The binder in this design run covers a mostly helical surface on a DinB-like domain-containing protein from Paenibacillaceae. The patch mixes charged side chains, histidines and tryptophans, with loops at its edges, and the binder is a 72-residue miniprotein.

Target sequence: MSSIVEFEKLLYEIPKVINRIEDHEFMNKVSANKWSKQEILGHLCDSAVNNHSRFVRIILTDEPVSIDGYKQNEWIRIHDYQNNYSKSDLLALWIQLNKQILNVLRNASELDFNKQCILSDKRRVTLRWLFDDYLSHMLHHIKQIES

Starting binder: MTEVERDKQILAEAVAEVNVSPELAARLYEELGEEIAAGWRPDVSPKSGGSKKEYFKIRAEVIAKRLLEEAR

Structure prediction before any mutation:
């Protein structure tokens, strides 16, 4: 799958982007109303955890799987990524979570990528659609980290 | 104008910035426009500081790369 090749490339390139940002800038919390770069990376770990579960569940069954959203701000609050993690430890976690996803998707068949799920807004979409959405969301937040 | 119409206008601006053929740009606009009309909303949060236009552009680029790879 072409998206898998792009994902693998991103797992190689994104750590370089993050490592080039000084720790004081990465940890800088400008206001309570805006995530720091550290919190954005934490959110990407939360996205990886939730989407790993979704991808596995879709592959496991032929019936469309219902997908729930999650409370993103509460997940950041509960984990307290700002205060409980170093940048290097959080990046290592992000890498391993996404390597796990990569392995799942590399093993998936073309038939698996056509399996469907039901979003919270009731739309039916495929695993392929959900993976494109996962990458789009990741890249959006990497852009925020780079800015 | 409606929120769907406003979002499609932003989508048109975003797709115009994607470096692809006019035919692929038209396909991206149509496909993502149908998603917006069906209720898809980009996950942009005031807390992250993201913009809707940038999200649309990134999504268009992800889809474009997949479609171009599949055509080879």
């Amino acid at each position: 799958m072409s998206s898998i090749v792009e994902f693998e490339k991103l797992l190689y390139e994104i750590p370089k982007v993050i490592n080039r940002i000084e720790d004081h800038e990465f940890m800088n919390k400008v206001s309570a109303n805006k995530w720091s770069k550290q919190e954005i990376l934490g959110h990407l770990c939360d996205s990886a955890v939730n989407n790993h579960s979704r991808f596995v569940r879709i592959i496991l069954t032929d019936e469309p799987v219902s997908i729930d959203g999650y409370k993103q701000n509460e997940w950041i609050r509960i984990h307290d990524y700002q205060n409980n993690y170093s940048k290097s430890d959080l990046l290592a976690l992000w890498i391993q979570l996404n390597k796990q996803i990569l392995n799942v998707l590399r093993n998936a068949s073309e038939l698996d990528f056509n399996k469907q799920c039901i979003l919270s807004d009731k739309r039916r979409v495929t695993l392929r659609w959900l993976f494109d959405d996962y990458l789009s969301h990741m890249l959006h937040h990497i852009k925020q980290i780079e800015s | 104008m409606t929120e769907v119409e406003r979002d499609k206008q932003i989508l048109a601006e975003a797709v115009a910035e994607v470096n692809v053929s006019p035919e692929l740009a038209a396909r991206l606009y149509e496909e993502l426009g149908e998603e917006i009309a069906a209720g898809w909303r980009p996950d942009v949060s005031p807390k992250s500081g993201g913009s809707k236009k940038e999200y649309f552009k990134i999504r268009a680029e992800v889809i474009a790369k997949r479609l171009l790879e599949e055509a080879r």

The binder's third helix lies along target residues W129 to H140, while the loop before it reaches the target's W35, Q72 and N73. All structures and effects here come from comparing computer predictions, and none is measured. Each trial alters the baseline, meaning the best design so far, and mutated positions always belong to the binder.

## Trial 1: position 45

What does S to N at position 45 do, where a loop serine makes no lasting contact with the target? The variant is a much better predicted binder and becomes the baseline. N45 rests against the target's W35 and hydrogen bonds to Q72 and N73. Its longer amide side chain probably reaches partners that serine cannot.

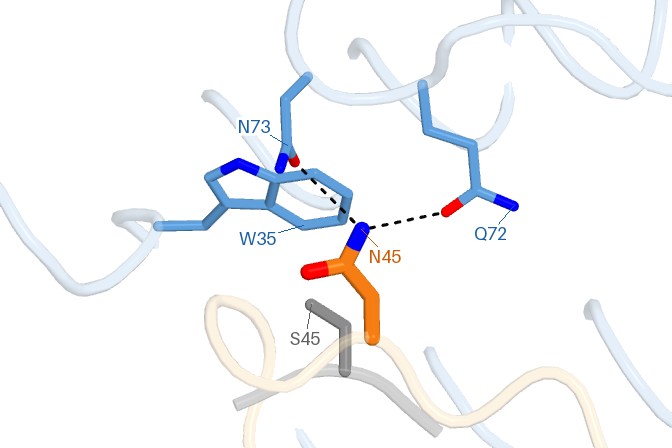
S to N at position 45 beside target W35, Q72 and N73, with the old side chain gray, the new one orange and target residues blue. Here and below, any dashes link polar atoms that lie close in one sampled model; the text follows the consensus of the predictions, so the two can differ.

## Trial 2: position 54

In the third helix, E54 leans against the target's K143, so how does E to Y at position 54 fare? It is predicted to be strongly deleterious, and the binder cannot be placed reliably. Trading an acid for a bulky neutral ring may be a poor match for the lysine.

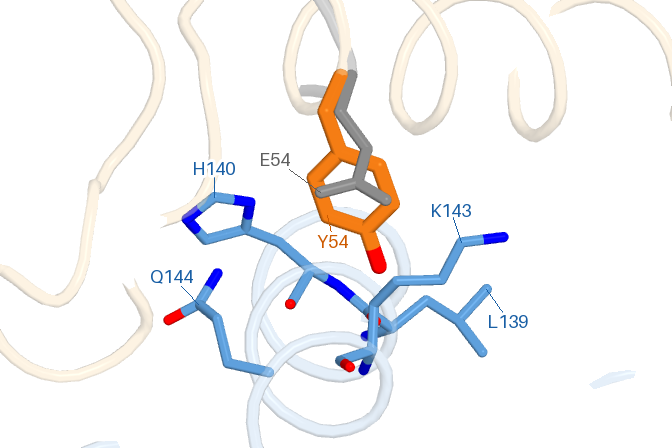
E to Y at position 54, overlaid on the baseline pose, with target L139, H140, K143 and Q144.

## Trial 3: positions 47 and 58

Binder K47 touches the target's N33, W35 and N73 and shares a backbone hydrogen bond with W35, while I58 sits against S136, L139 and H140. What follows from K to D at position 47 with I to V at position 58?

The pair gives a poorer predicted binder. D47 keeps the backbone bond and hydrogen bonds to target N73, which binder N45 stops doing. V58 exchanges H140 for K143, and binder R59 loses its salt bridge to D133. Either mutation could be responsible.

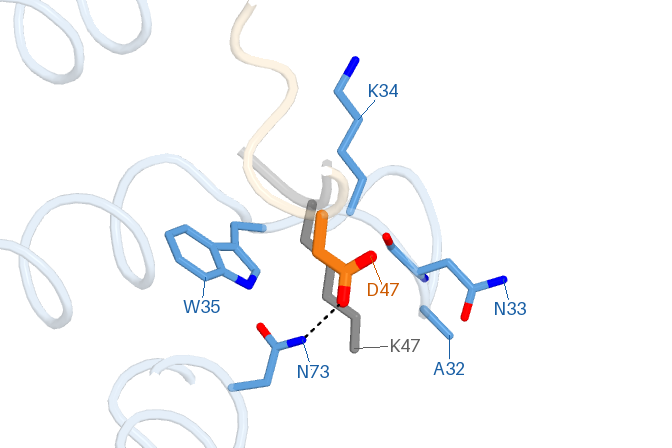
K to D at position 47, with target N33, W35 and N73.

## Trial 4: position 49

Loop residue G49 only grazes the target's Q144, so what comes of G to A at position 49? The prediction is strongly deleterious, with no dependable binding arrangement. Contacts do not explain this, though the loop may need a backbone shape that favors glycine.

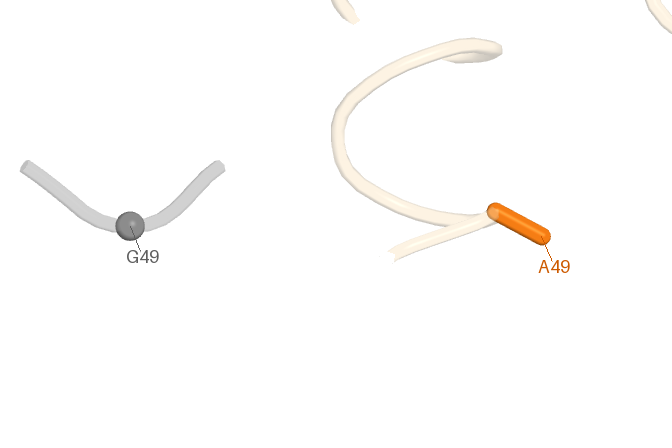
G to A at position 49, overlaid on the baseline pose, with no target residue near enough to draw.

## Trial 5: position 66

Binder R66 forms a salt bridge with the target's D132 and a backbone hydrogen bond to S2, but also lies against the positive R128. How does R to E at position 66 play out? It makes a much poorer predicted binder, whose placement is uncertain. Losing the pairing with D132 plausibly outweighs any relief near R128.

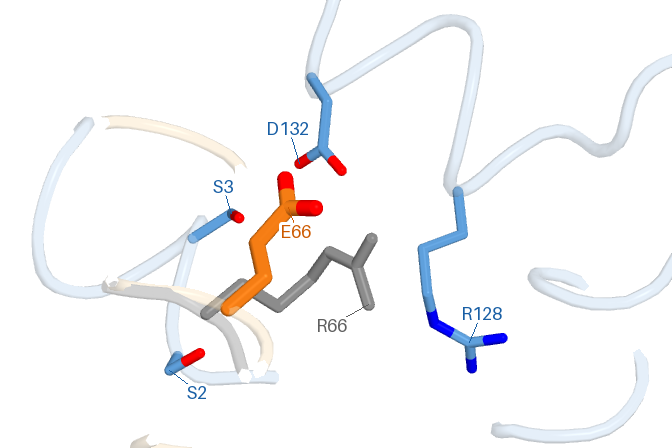
R to E at position 66, overlaid on the baseline pose, with target S2, R128 and D132.

## Trial 6: position 55

What about Y to V at position 55, where the ring lies against the target's H137 and H140? This is predicted to be deleterious. V55 still meets H140 but no longer H137, suggesting that it is too small to cover both histidines.

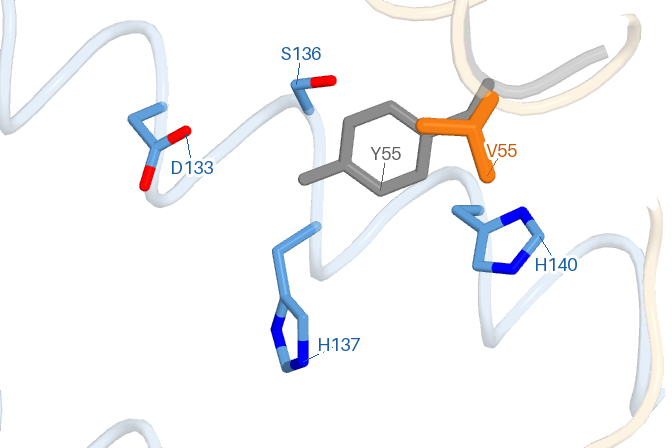
Y to V at position 55, with target D133, S136, H137 and H140.

## Trial 7: positions 40 and 62

Binder W40 nestles against the target's R123 and W129, and V62 touches D132. What happens with W to Y at position 40 plus V to F at position 62?

The result is a much poorer predicted binder. Y40 gains a hydrogen bond to D133 but leaves R123, and F62 spreads onto S3, E6 and L135. Meanwhile, binder E35 and R59 lose close contacts. The larger F62 may displace its neighbors, but the two effects cannot be separated.

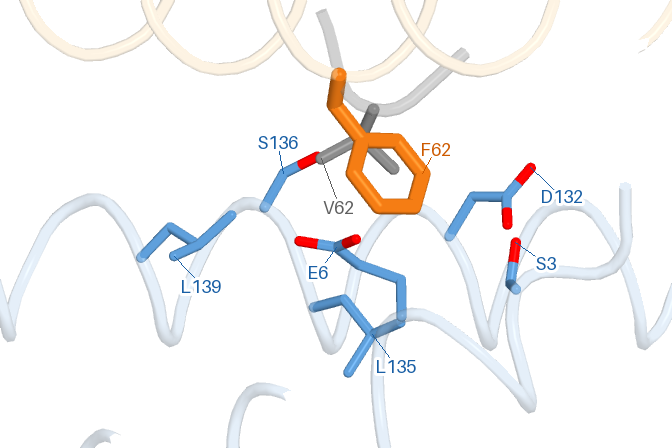
V to F at position 62, with target S3, E6, D132 and L135.

## Trial 8: position 47

Does K to R at position 47 matter, given the lysine's contacts with the target's N33, W35 and N73? It is predicted to be neutral, so the baseline keeps its lysine. Arginine reproduces those contacts and the backbone bond to W35, as might be expected of another long, positive residue.

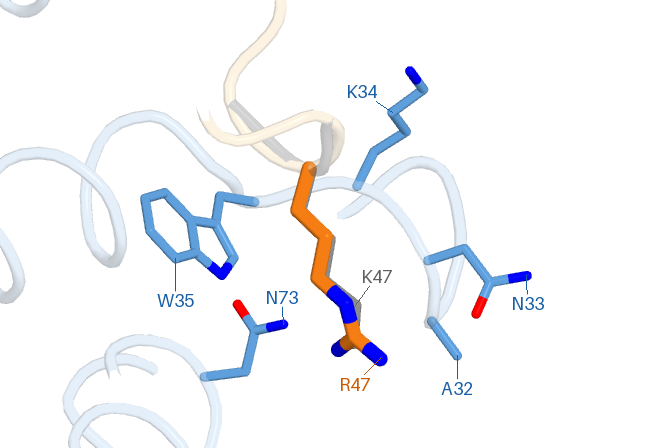
K to R at position 47, with target N33, W35 and N73.

## Trial 9: position 66

What is the effect of R to Q at position 66, a neutral replacement for the arginine between the target's R128 and D132? It is predicted to be strongly deleterious, leaving no trustworthy model of the complex. Glutamine adds no negative charge, which points to the missing arginine itself as the problem.

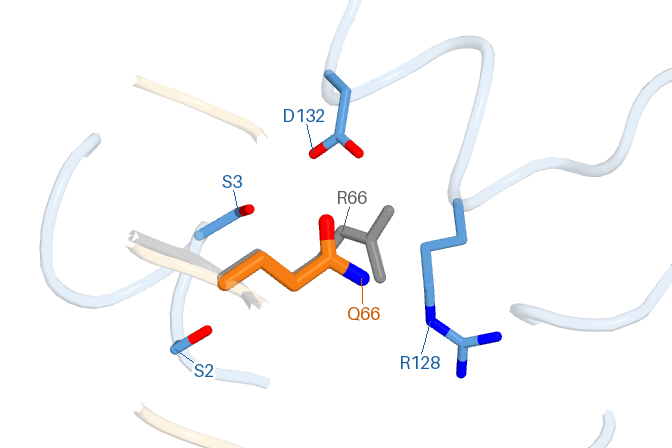
R to Q at position 66, overlaid on the baseline pose, with target S2, R128 and D132.

## Trial 10: positions 50 and 66

Loop residue G50 brushes the target's H140 and Q144, and R66 pairs with D132. How does G to H at position 50 combine with R to D at position 66? Together they yield a much poorer predicted binder that finds no reliable position. The other substitutions at 66 suggest that losing arginine could suffice, so the effect of H50 is unknown.

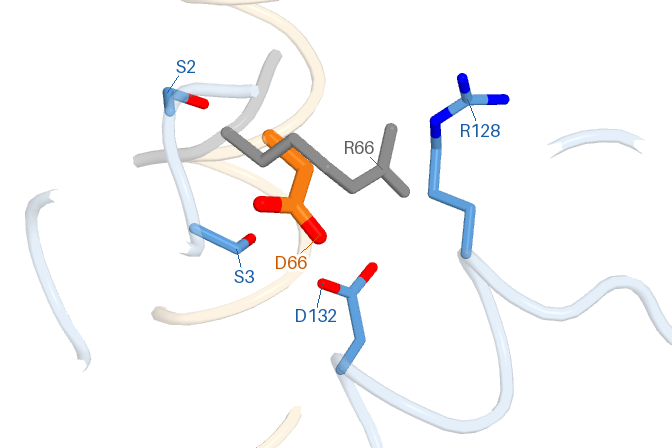
R to D at position 66, overlaid on the baseline pose, with target S2, R128 and D132.

## Trial 11: positions 47 and 59

Binder K47 lies by the target's W35, while R59 touches W129, D132 and S136 and forms a salt bridge with D133. What do K to S at position 47 and R to L at position 59 do together? They are predicted to be strongly deleterious, and the binding mode is unresolved. A greasy leucine may suit those polar neighbors badly, though the serine could contribute.

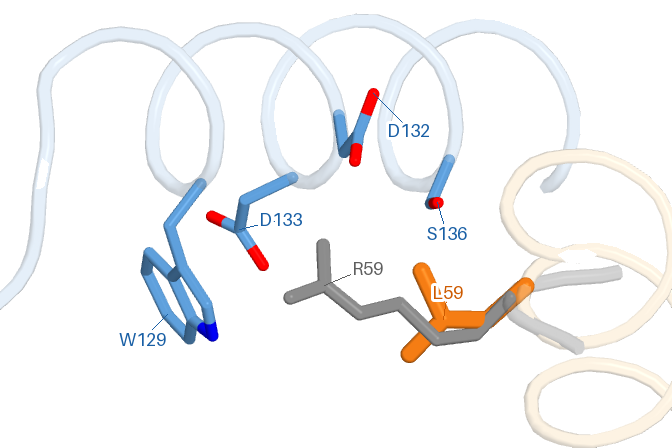
R to L at position 59, overlaid on the baseline pose, with target W129, D132, D133 and S136.

## Trial 12: position 35

In the binder's second helix, E35 touches and hydrogen bonds to the target's W129, so where does E to K at position 35 lead? The variant is a much poorer predicted binder. K35 stays against W129 without the hydrogen bond. Lysine cannot accept one from the indole NH, and nearby target R123 may repel it.

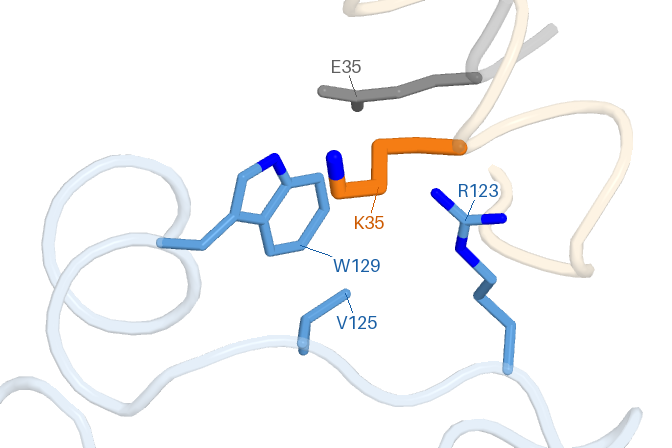
E to K at position 35, with target R123, V125 and W129.

## Trial 13: position 39

How does G to R at position 39 affect a loop residue that just skims the target's D121 and R123? The mutation is predicted to be strongly deleterious, with no convincing placement of the binder. Crowding, repulsion from R123 or a strained turn could each be the cause.

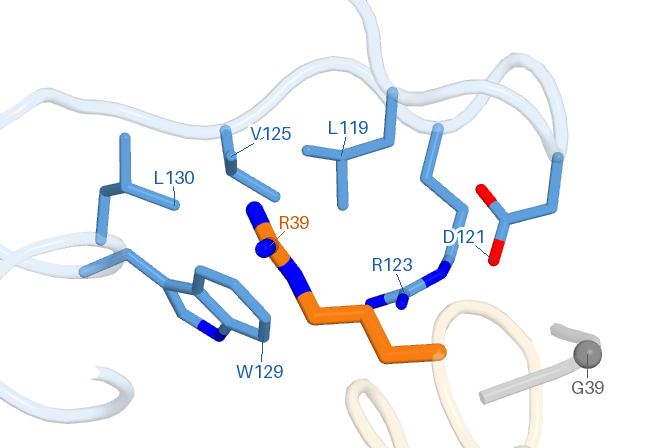
G to R at position 39, overlaid on the baseline pose, with target D121, R123 and W129.

## Trial 14: positions 47 and 54

Binder K47 contacts the target's N33, W35 and N73, and E54 contacts K143. What comes of shortening both, with K to A at position 47 and E to D at position 54?

The pair is predicted to be beneficial, and both enter the baseline. A47 retains the contact and backbone bond with W35, so a long side chain seems dispensable there. D54 forms a salt bridge with K143, and binder P46 gains a backbone hydrogen bond to K34. The salt bridge is an appealing explanation, but neither mutation is tested alone.

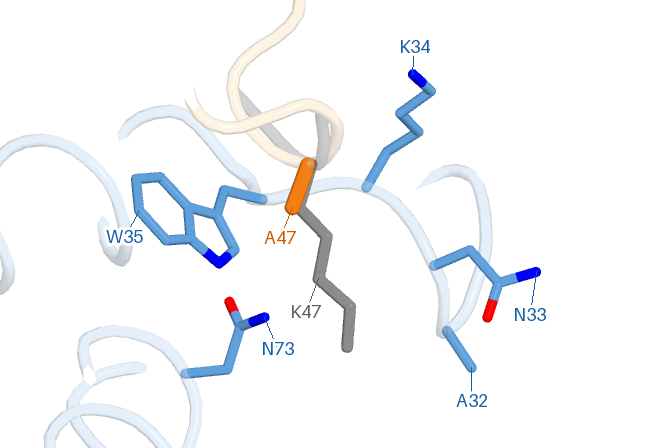
K to A at position 47, with target N33, K34, W35 and N73.

## Trial 15: position 55

With Y55 now against the target's S136, H137 and H140, what does Y to K at position 55 bring? It produces a much poorer predicted binder that cannot be docked with confidence. A flexible, charged chain probably substitutes badly for a flat ring beside the histidines.

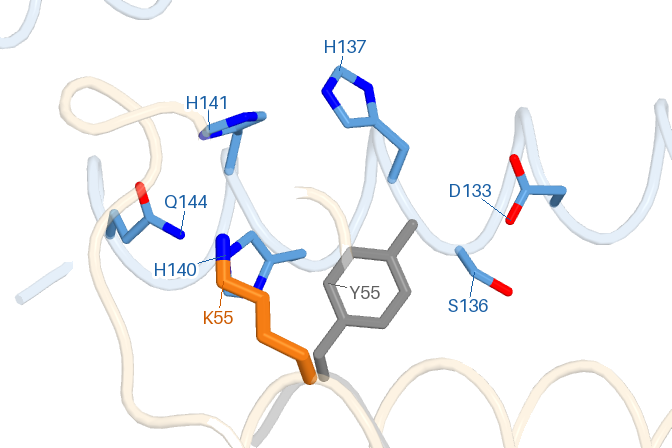
Y to K at position 55, overlaid on the baseline pose, with target S136, H137 and H140.

## Trial 16: position 59

Binder R59 touches the target's W129, D132 and S136 and pairs with D133, so how does R to H at position 59 turn out? The variant is a better predicted binder and takes over as the baseline. H59 gives up the salt bridge, stays against D132 and hydrogen bonds to S136, while binder V44 now reaches H140. A compact polar ring may let the surfaces settle together more comfortably.

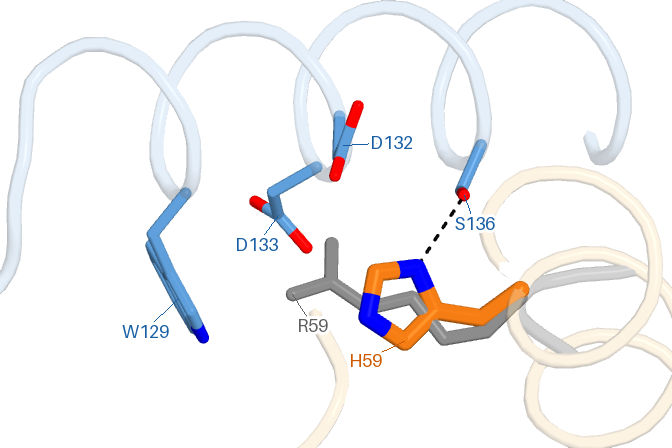
R to H at position 59, with target W129, D132, D133 and S136.

## Trial 17: position 55

Binder Y55 now hydrogen bonds to the target's D133 as well as touching S136, H137 and H140. What happens with Y to R at position 55?

It is predicted to be strongly deleterious. R55 keeps those neighbors, forms a salt bridge with D133 and hydrogen bonds to S136. However, binder D43, V44 and D54 lose close contact with H137, H140 and K143, respectively. The aromatic ring may be what seats this region properly.

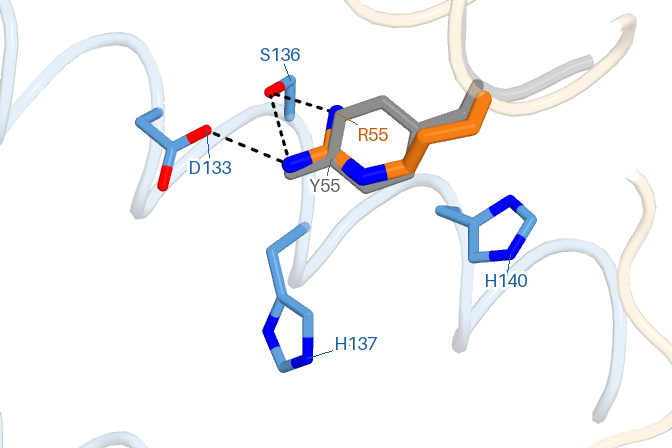
Y to R at position 55, with target D133, S136, H137 and H140.

## What this target wants

The best design comes from trial 16 and carries S to N at position 45, K to A at 47, E to D at 54 and R to H at 59. It is a much better predicted binder than the start, with a confidently modelled interface.

Final binder: MTEVERDKQILAEAVAEVNVSPELAARLYEELGEEIAAGWRPDVNPASGGSKKDYFKIHAEVIAKRLLEEAR

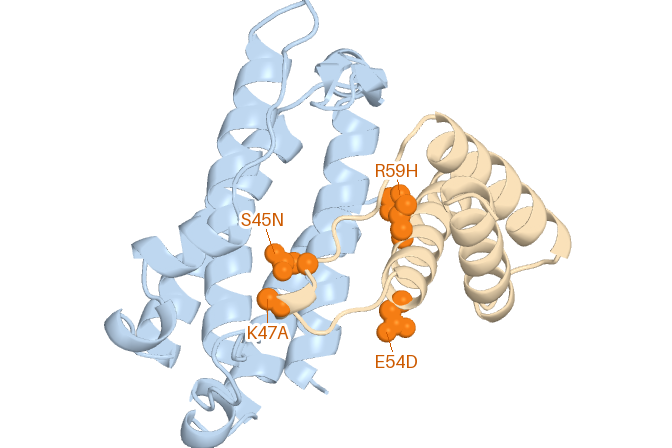
The final complex, with the target pale blue, the binder pale orange and the mutated side chains as orange spheres.

Along the binder's third helix, the predictions favor an acid at 54 facing target K143, tyrosine at 55 against H137 and H140, a compact polar ring at 59 by S136, and arginine at 66 paired with D132. I58 and V62 fill the space between, although their replacements are tested only in pairs.

In the binder's loop, the predictions favor asparagine at 45 for the target's Q72 and N73, while 47 seems to work mainly through its backbone and can be small. Binder E35 supplies a hydrogen bond acceptor for target W129, with W40 resting alongside.

The predictions argue against replacing the binder's glycines at 39 and 49, removing arginine from 66, adding a bulky ring at 54, or putting positive charges at 35 or 55. They also caution against judging by salt bridges alone, since the favored residue at 59 gives one up and a disfavored one at 55 gains one.